# Side-chain replacements in a nanobody against ribosomal protein L7ae

The target was the 50S ribosomal protein L7ae, a member of a family of small RNA-binding proteins. The site addressed by the nanobody comprised a strand, the loops around it and parts of the neighboring helices.

Target sequence: MNKILSILGLCMKAGLLSAGDASAENAIKSQNAKLVIVADDASANTKKKFYNSCEFYKVKIVYYGNKEELGKAVGKAERSVMAVCDDGFTKKLEGLLEA

Starting nanobody (VHH): QWQLVESGGGLVQAGGSLRLSCTASGFTFSRYRMGWYRQTAGNEREWVAFINTTGTTNYADSVKGRFTISRDNAKNTVYLQMNSLKPEDTAVYYCAALSALTPPFDPRGGYWGQGTPVTVSS

The predicted pose of the binder on its target:
């Protein structure tokens, strides 16, 4: 399991990850989301929806992985979208994603 | 400097096959998501296929089952195998390198090749 997936799992265990379309959307609208991750194999509608929402609410969005591996990393079924709700975890993930 | 060079385009009869290649240099190829796009005159570029850094693939509905995207990180090359070609597949095909920040549906922030023309005759 690579570093990004491992960190997402730790973030979930700490209660700082909103995993799922509805949970992530609520975190974005409430300004709790610091980083949104969308699976590369999410539907076109899902990708566009979260791109637009993140742009409106000024939340950083990245595209990474696939639904299966994102869900598995956080102990869940497939997940198209998740929101990281912590600055510390966000900074670490950003460094790895931009490397 | 970053370079993406497409090749393998040409003229083919409907029902035929072509394999496009896109060879990259000037960046760490294995760290970038790769996509194929196509454009006809007077229209916006249309997404065709996408492969991420771990091999996850995705396809536009119009090409599913006919096109296969793959990558060879040792050769810094992404491929598009196009089978059962139709006249509506006629376009200039571009490859693109996409960072994690670039949405595949709007790749304006990506790095692009110059394109390879494909013509499918009826």
């Amino acid at each position: 399991m690579n570093k990004i997936l491992s960190i997402l799992g730790l973030c979930m265990k700490a209660g700082l990850l909103s995993a799922g379309d509805a949970s992530a959307e609520n975190a974005i609208k409430s300004q709790n989301a610091k980083l949104v991750i969308v699976a590369d194999d999410a539907s076109a509608n899902t990708k566009k929806k979260f791109y637009n929402s993140c742009e409106f609410y000024k939340v950083k969005i990245v595209y990474y992985g696939n639904k299966e591996e994102l869900g598995k990393a956080v102990g869940k079924a497939e997940r198209s979208v998740m929101a990281v709700c912590d600055d510390g975890f966000t900074k670490k993930l950003e460094g790895l994603l931009e490397a | 400097q970053w370079q993406l060079v497409e090749s393998g385009g040409g003229l083919v009869q409907a029902g035929g096959s072509l394999r496009l290649s896109c060879t990259a240099s000037g960046f760490t190829f294995s760290r970038y998501r790769m996509g194929w796009y196509r454009q006809t005159a007077g229209n916006e570029r249309e997404w065709v296929a996408f492969i991420n850094t771990t091999g996850t693939t995705n396809y536009a509905d119009s090409v599913k089952g006919r096109f296969t995207i793959s990558r060879d990180n040792a050769k810094n090359t992404v491929y598009l195998q196009m089978n059962s070609l139709k006249p509506e597949d006629t376009a200039v095909y571009y490859c693109a390198a996409l960072s994690a920040l670039t949405p595949p549906f709007d790749p304006r922030g990506g790095y692009w090749g110059q394109g390879t023309p494909v013509t499918v005759s009826s």

Numbering runs sequentially along each chain and follows no antibody scheme. Every verdict on binding was computed from a predicted structure, and nothing was measured.

On the target, the strand ran from I61 to Y64. Around it lay an acidic loop carrying D40 and D41, a helix presenting K47, K48 and Y51, and the end of the chain at A99. In the starting model, the binder's R33 and its CDR2 loop engaged the acidic loop, R31 lay against the chain end, and CDR3 covered the strand and helix. Each step made one replacement in the current lead, meaning the best design so far, and was judged against it.

Step 1. R33->I, in CDR1, was predicted to be strongly deleterious. The arginine had formed a salt bridge with the target's D40, and with isoleucine the nanobody could not be placed reliably. A short hydrocarbon cannot pair with a carboxylate, so the loss of that charge partner was the likely cause.

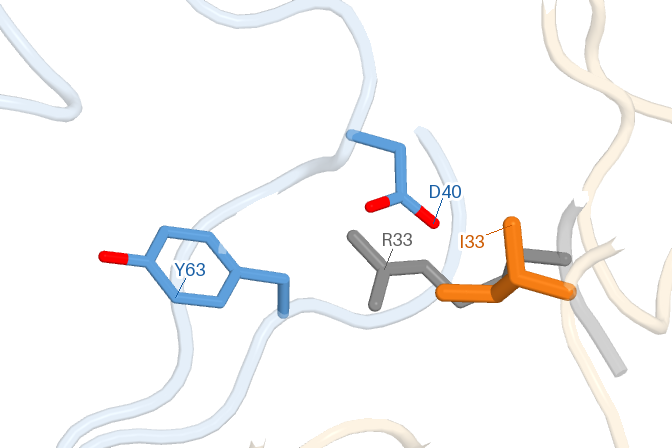
R33->I near target D40 and Y63, with the old side chain in gray, the new one in orange and target residues in blue. In every panel, a dashed line is a polar contact in that particular model; the discussion ignores those that don't recur across predictions.

Step 2. The calculation disfavored P103->V in CDR3. Proline had rested against the target's Y51 and Y63, whereas the valine variant gave no trustworthy complex. Proline both restrains a loop and sits well on aromatic rings, and valine may have reproduced neither property.

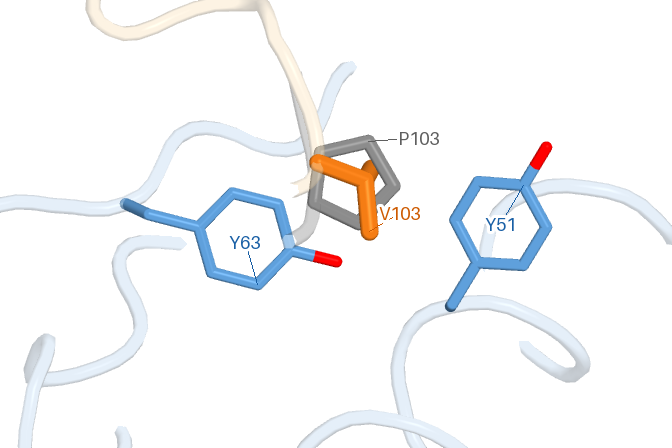
P103->V beside target Y51 and Y63.

Step 3. T102->Y, one residue earlier in CDR3, was expected to hurt. Threonine had only grazed the target's Y63, yet tyrosine left the binding arrangement uncertain. The contacts offered no explanation, although a large ring may have been hard to fit into the loop. The starting design remained the current lead.

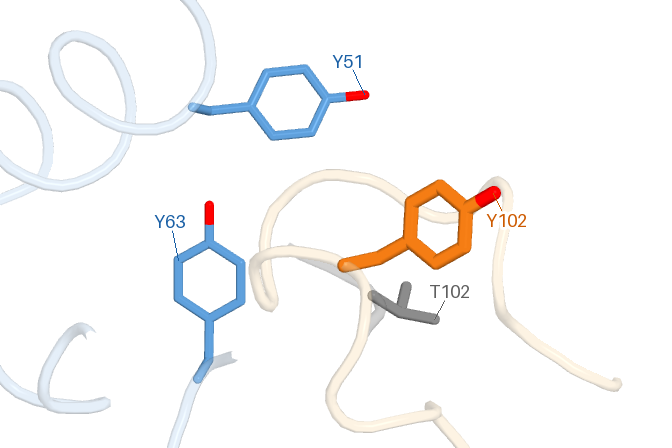
T102->Y with target Y51 and Y63.

Step 4. L101->M, also in CDR3, was strongly favored by the calculation. Both side chains lay against the target's K60, but the neighboring binder residue A100 now also touched V62 on the target strand. Unbranched methionine is more flexible than leucine and perhaps let the loop settle more snugly. This variant became the current lead.

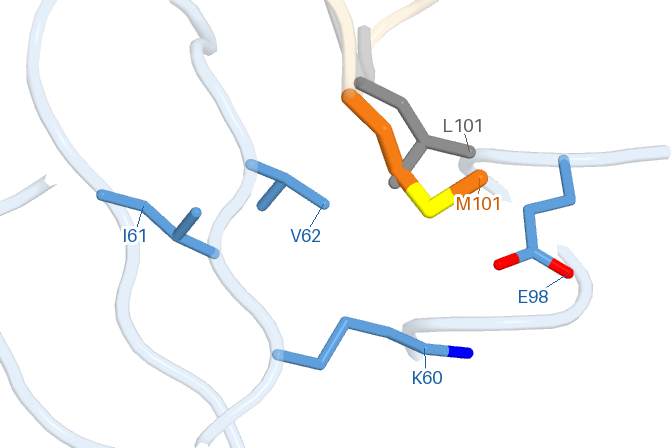
L101->M among target K60, I61, V62 and E98.

Step 5. With F50->K in CDR2, the nanobody was much less likely to bind, by the model. Phenylalanine had leaned on the target's D40. Lysine hydrogen-bonded to that residue's backbone but brought its positive charge close to the target's K47. Although CDR3 picked up contacts, binder R33 lost touch with target Y63, and binder T56 with target D41. Repulsion and the missing ring plausibly outweighed the gains.

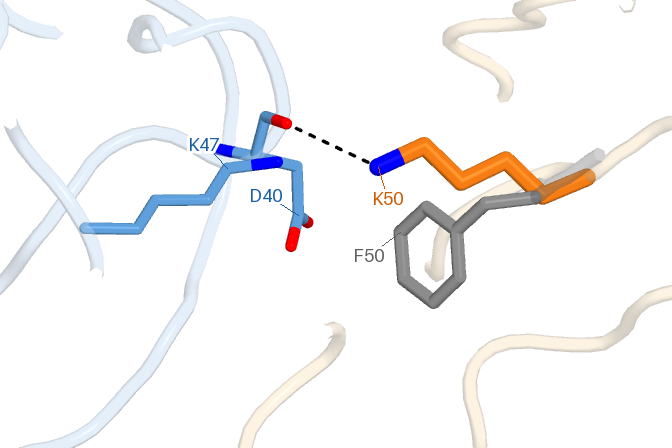
F50->K near target D40 and K47.

Step 6. P103->Y was predicted to be neutral. Tyrosine kept the proline's contact with target Y51 and exchanged target Y63 for K47. The binder's F105 meanwhile left the target's K48 and Y51 and gained A44. The loop seemed to have traded one packing arrangement for a comparable one, and proline was retained.

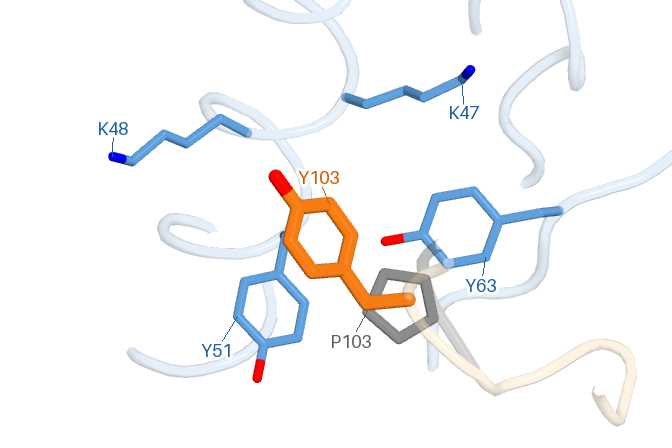
P103->Y with target K47, K48, Y51 and Y63.

Step 7. P103->V, now made in the design carrying M101, was disfavored by the calculation. Valine reached the same target tyrosines as proline, Y51 and Y63, but binder R33 lost its contact with Y63 and binder F105 its contact with Y51. Valine branches close to the backbone, unlike the tolerated tyrosine, and may have disturbed its neighbors without offering anything in return.

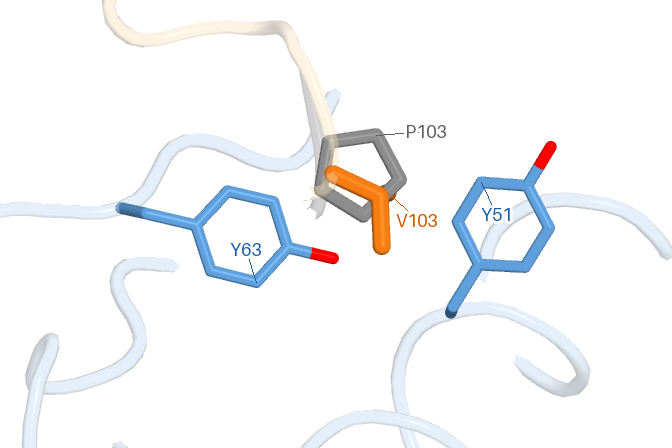
P103->V alongside target Y51 and Y63.

Step 8. N52->K, in CDR2, was expected to hurt badly. Asparagine had nestled against the target's D40 and hydrogen-bonded both to it and to the backbone of target G65. No dependable binding mode emerged with lysine. Its charge might appear to suit an acidic loop, but the long side chain probably could not replace a compact amide linking two parts of the target.

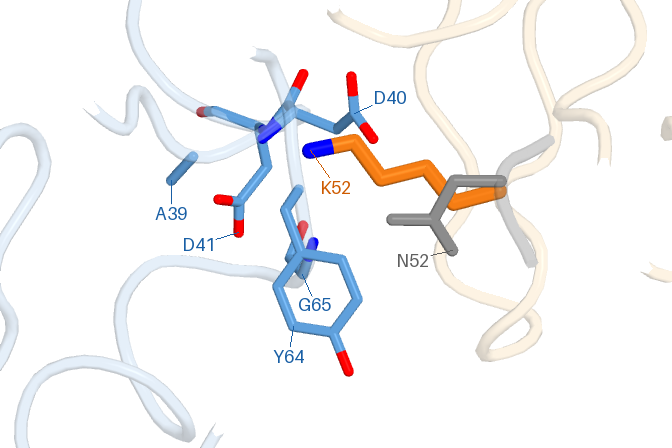
N52->K, laid onto the earlier design's pose, near target D40, D41, Y64 and G65.

Step 9. The calculation strongly disfavored T54->Y in CDR2. Threonine had touched the target's Y64 and hydrogen-bonded to its E69. Tyrosine instead bonded to target N2 and Y64 and lay against Y64 and G65, while binder A100 lost its contact with target V62. The new bonds apparently did not repay the loss of the E69 bond and the cost of housing a large ring.

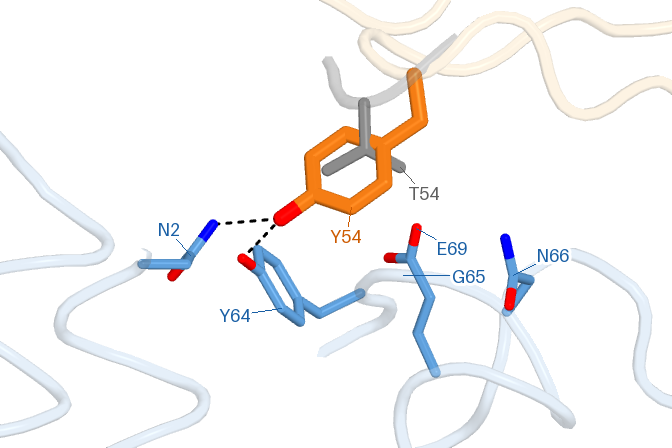
T54->Y among target N2, Y64, G65, N66 and E69.

Step 10. T56->R, further along CDR2, was predicted to be highly deleterious. Threonine had fitted against the target's D41 and N66, with a hydrogen bond to the latter. The arginine model was too uncertain to interpret. As at position 52, a close polar fit seemed to matter more than adding positive charge near an acidic residue.

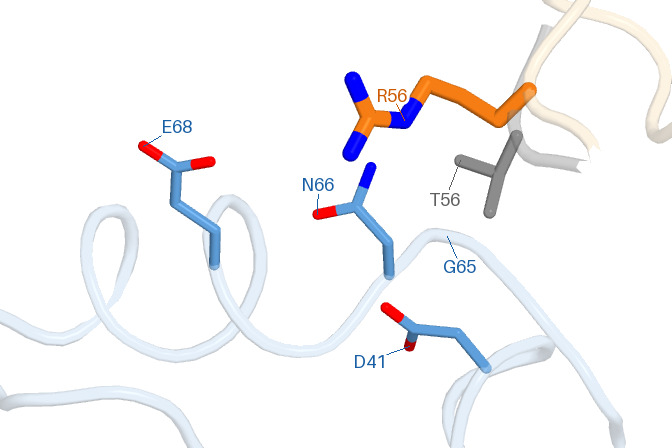
T56->R near target D41, G65, N66 and E68.

Step 11. A100->R in CDR3 made binding far less likely, by the model. Alanine had been tucked against the target's V62 and L97, with a main-chain hydrogen bond to its Y63. Arginine kept that bond and the L97 contact, and added a bond to the L97 backbone, but no longer touched V62. Elsewhere, binder R108 gained a hydrogen bond to target Y51 and binder R33 lost contact with target Y63. The hydrophobic niche was probably ill suited to so large a side chain.

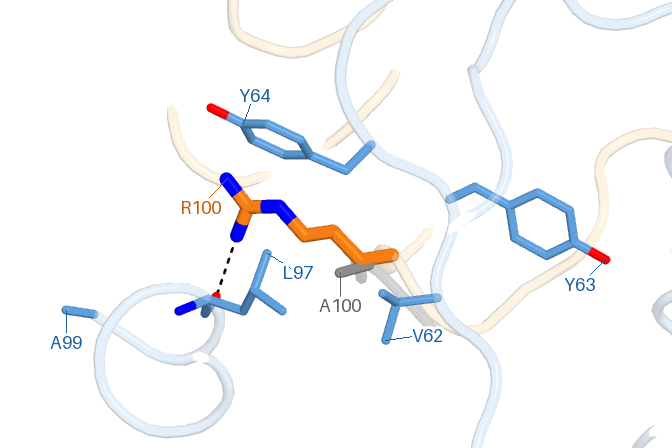
A100->R with target V62, Y63, Y64, L97 and A99.

Step 12. D106->G, in CDR3, was expected to hurt. Aspartate had merely brushed the target's Y51, and glycine made no consistent contact, so the interface itself explained little. Glycine allows the backbone much more freedom and may have loosened the loop that presented the binder's F105.

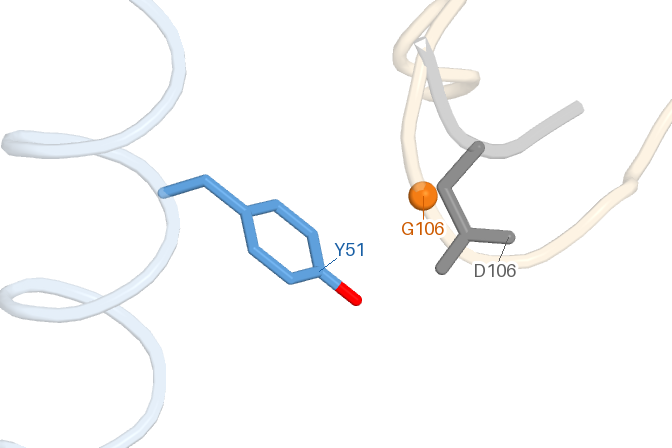
D106->G beside target Y51.

Step 13. The calculation was indifferent to M101->E. Where methionine had simply rested on the target's K60, glutamate formed a salt bridge with it and also touched target A99. Charged groups must shed some water to pair, which may have cancelled the benefit. The current lead kept methionine.

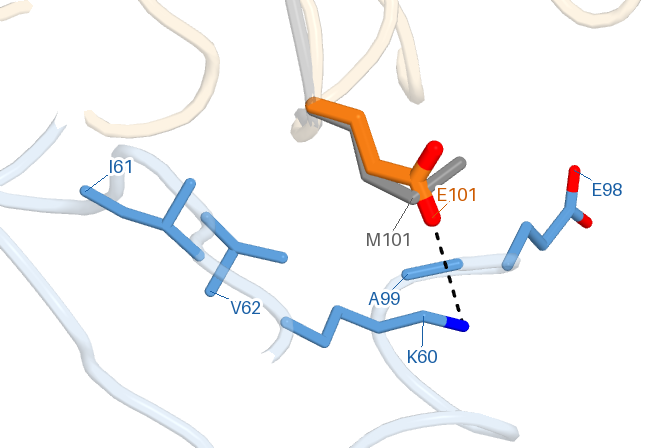
M101->E near target K60, V62, E98 and A99.

Step 14. M101->Y was predicted to be beneficial. Tyrosine gave up methionine's contact with the target's K60, lay against its V62 and E98, and hydrogen-bonded to its E94 and E98. A ring tipped with a hydroxyl plausibly suited this boundary between a hydrophobic strand residue and the acidic end of the chain. Y101 was carried forward.

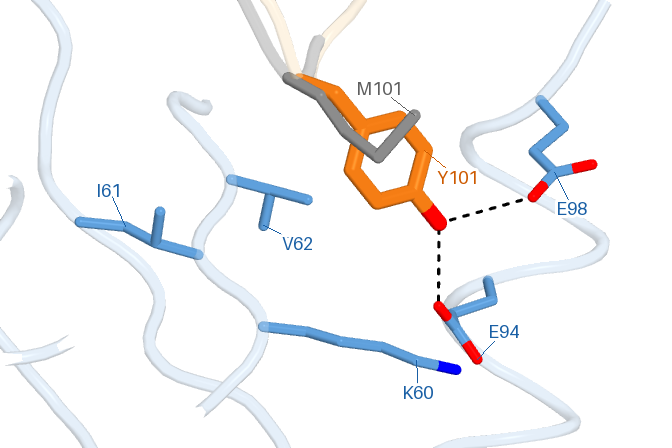
M101->Y among target K60, V62, E94 and E98.

Step 15. N58->K, in CDR2, was favored by the calculation. Asparagine had made only glancing contact with the target's D40 and D41. Lysine sat near the target's K47, a pairing of like charges that did not explain the gain. Longer-range attraction to the acidic loop was possible, although no salt bridge appeared. K58 joined Y101 in the current lead.

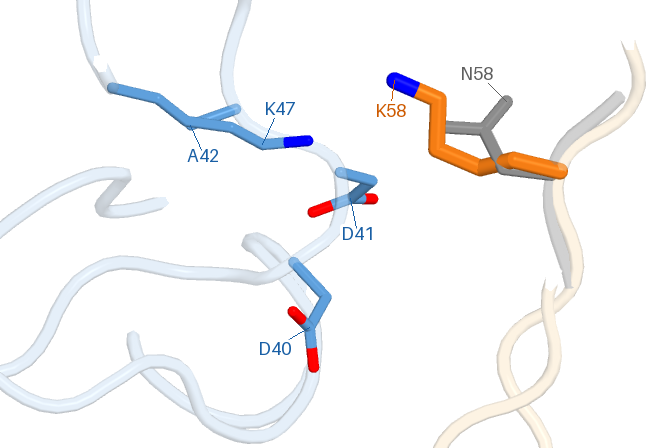
N58->K with target D40, D41, A42 and K47.

Step 16. A100->M was expected to hurt severely. Methionine preserved alanine's main-chain bond to target Y63 and its contacts with target V62 and L97, and also reached E98. However, binder Y101 lost its hydrogen bond to target E94, and binder Y32 lost contact with target A99. Since a charged and a nonpolar replacement had both fared poorly here, bulk was the likelier problem.

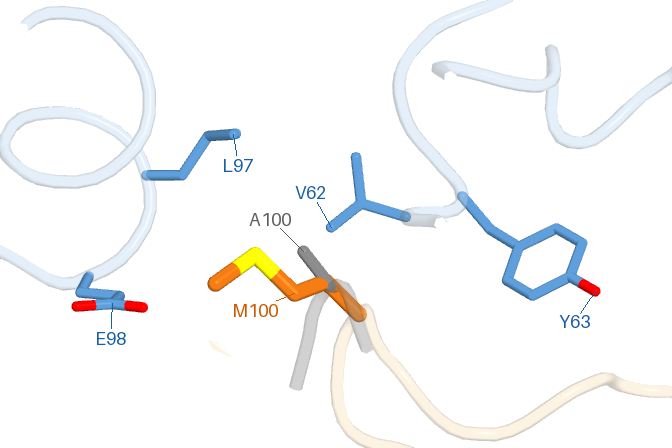
A100->M near target V62, Y63, L97 and E98.

Step 17. Y101->R left the nanobody about as likely to bind, by the model. Salt bridges to the target's E94 and E98 took the place of tyrosine's hydrogen bonds, but arginine lost the contact with target V62 and lay against the positively charged target K60. These effects may have balanced, and tyrosine stayed.

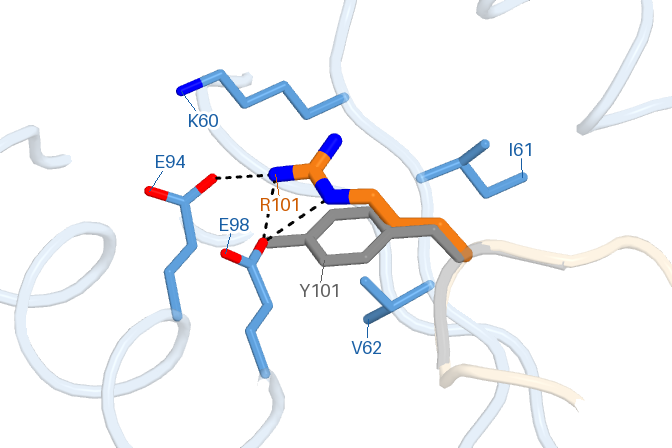
Y101->R among target K60, V62, E94 and E98.

Step 18. T54->Q was predicted to be strongly deleterious. Glutamine still touched the target's E69 but lacked threonine's hydrogen bond to it and the contact with target Y64. Binder T56 gained contact with target D41, while binder R33 and P104 lost theirs with target Y63 and K47, respectively. Together with step 9, this suggested that the position needed a short side chain holding its hydroxyl within reach of E69.

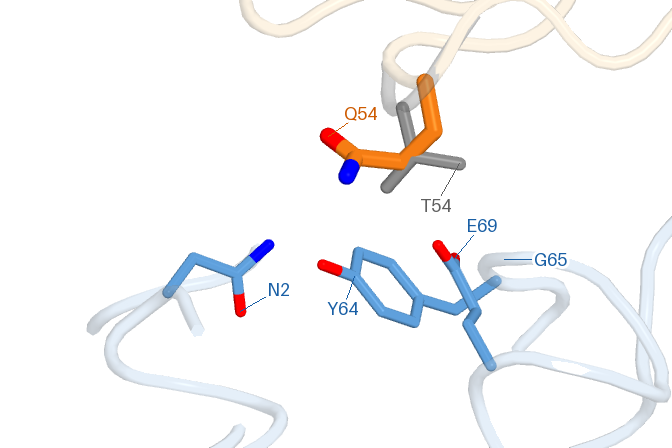
T54->Q with target N2, Y64, G65 and E69.

Step 19. R31->K, in CDR1, was expected neither to help nor to hurt. Arginine had hydrogen-bonded to the backbone of the target's G95 and E98 and rested on its A99, whereas lysine only skimmed the stretch from G95 to E98. Those bonds near the chain end apparently contributed little, or the retained charge was enough. Arginine was kept.

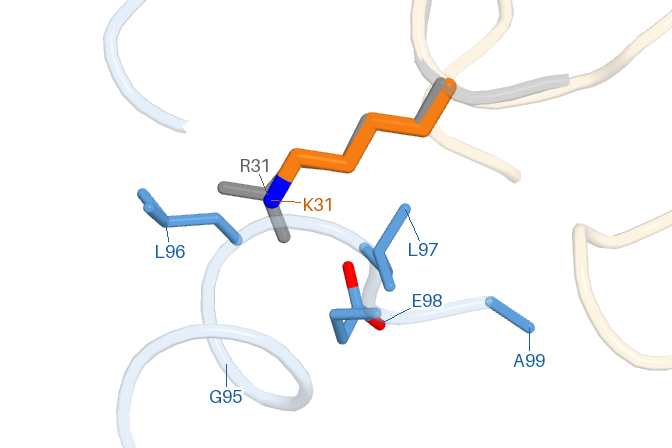
R31->K beside target residues G95 through A99.

The best design overall was the one produced in step 15. It differed from the start by N58->K + L101->Y, with position 101 having passed through methionine. The calculation favored it strongly over the starting nanobody, and its interface was predicted with confidence.

Final nanobody: QWQLVESGGGLVQAGGSLRLSCTASGFTFSRYRMGWYRQTAGNEREWVAFINTTGTTKYADSVKGRFTISRDNAKNTVYLQMNSLKPEDTAVYYCAALSAYTPPFDPRGGYWGQGTPVTVSS

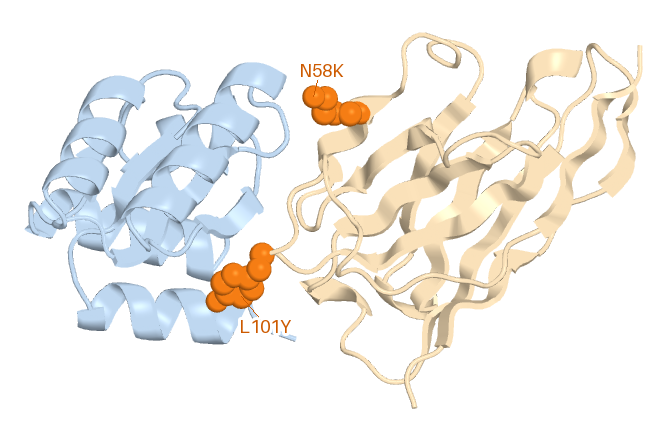
The whole final complex, with the target in pale blue, the binder in pale orange and side chains that differ from the start as orange spheres.

Around the target's acidic loop, the predictions favored a precise fit. On the binder, this meant arginine at 33 to pair with target D40, phenylalanine at 50 to lie against it, and asparagine at 52 to link it to the target's G65 backbone. Short hydroxyl-bearing threonines at 54 and 56 bonded to target E69 and N66. Every replacement tried at these positions carried a large predicted penalty. Added positive charge was favored at binder position 58, for unclear reasons, but disfavored at 50, 52 and 56, so a nearby acid was not reason enough to introduce it.

Along the target's strand and helix, the predictions favored a small alanine at binder position 100, with its backbone bonded to target Y63, and the rings of binder P103, P104 and F105 spread over target K47, K48, Y51 and Y63. Binder position 101 accepted the most varied chemistry and did best with tyrosine or arginine, both of which reached target E94 and E98. Tyrosine was tolerated at binder position 103, and lysine at 31. The binder replacements to avoid, by the model, were added bulk at 54, 100 or 102, valine at 103, glycine at 106, and those that gave up the existing partners of the target's D40.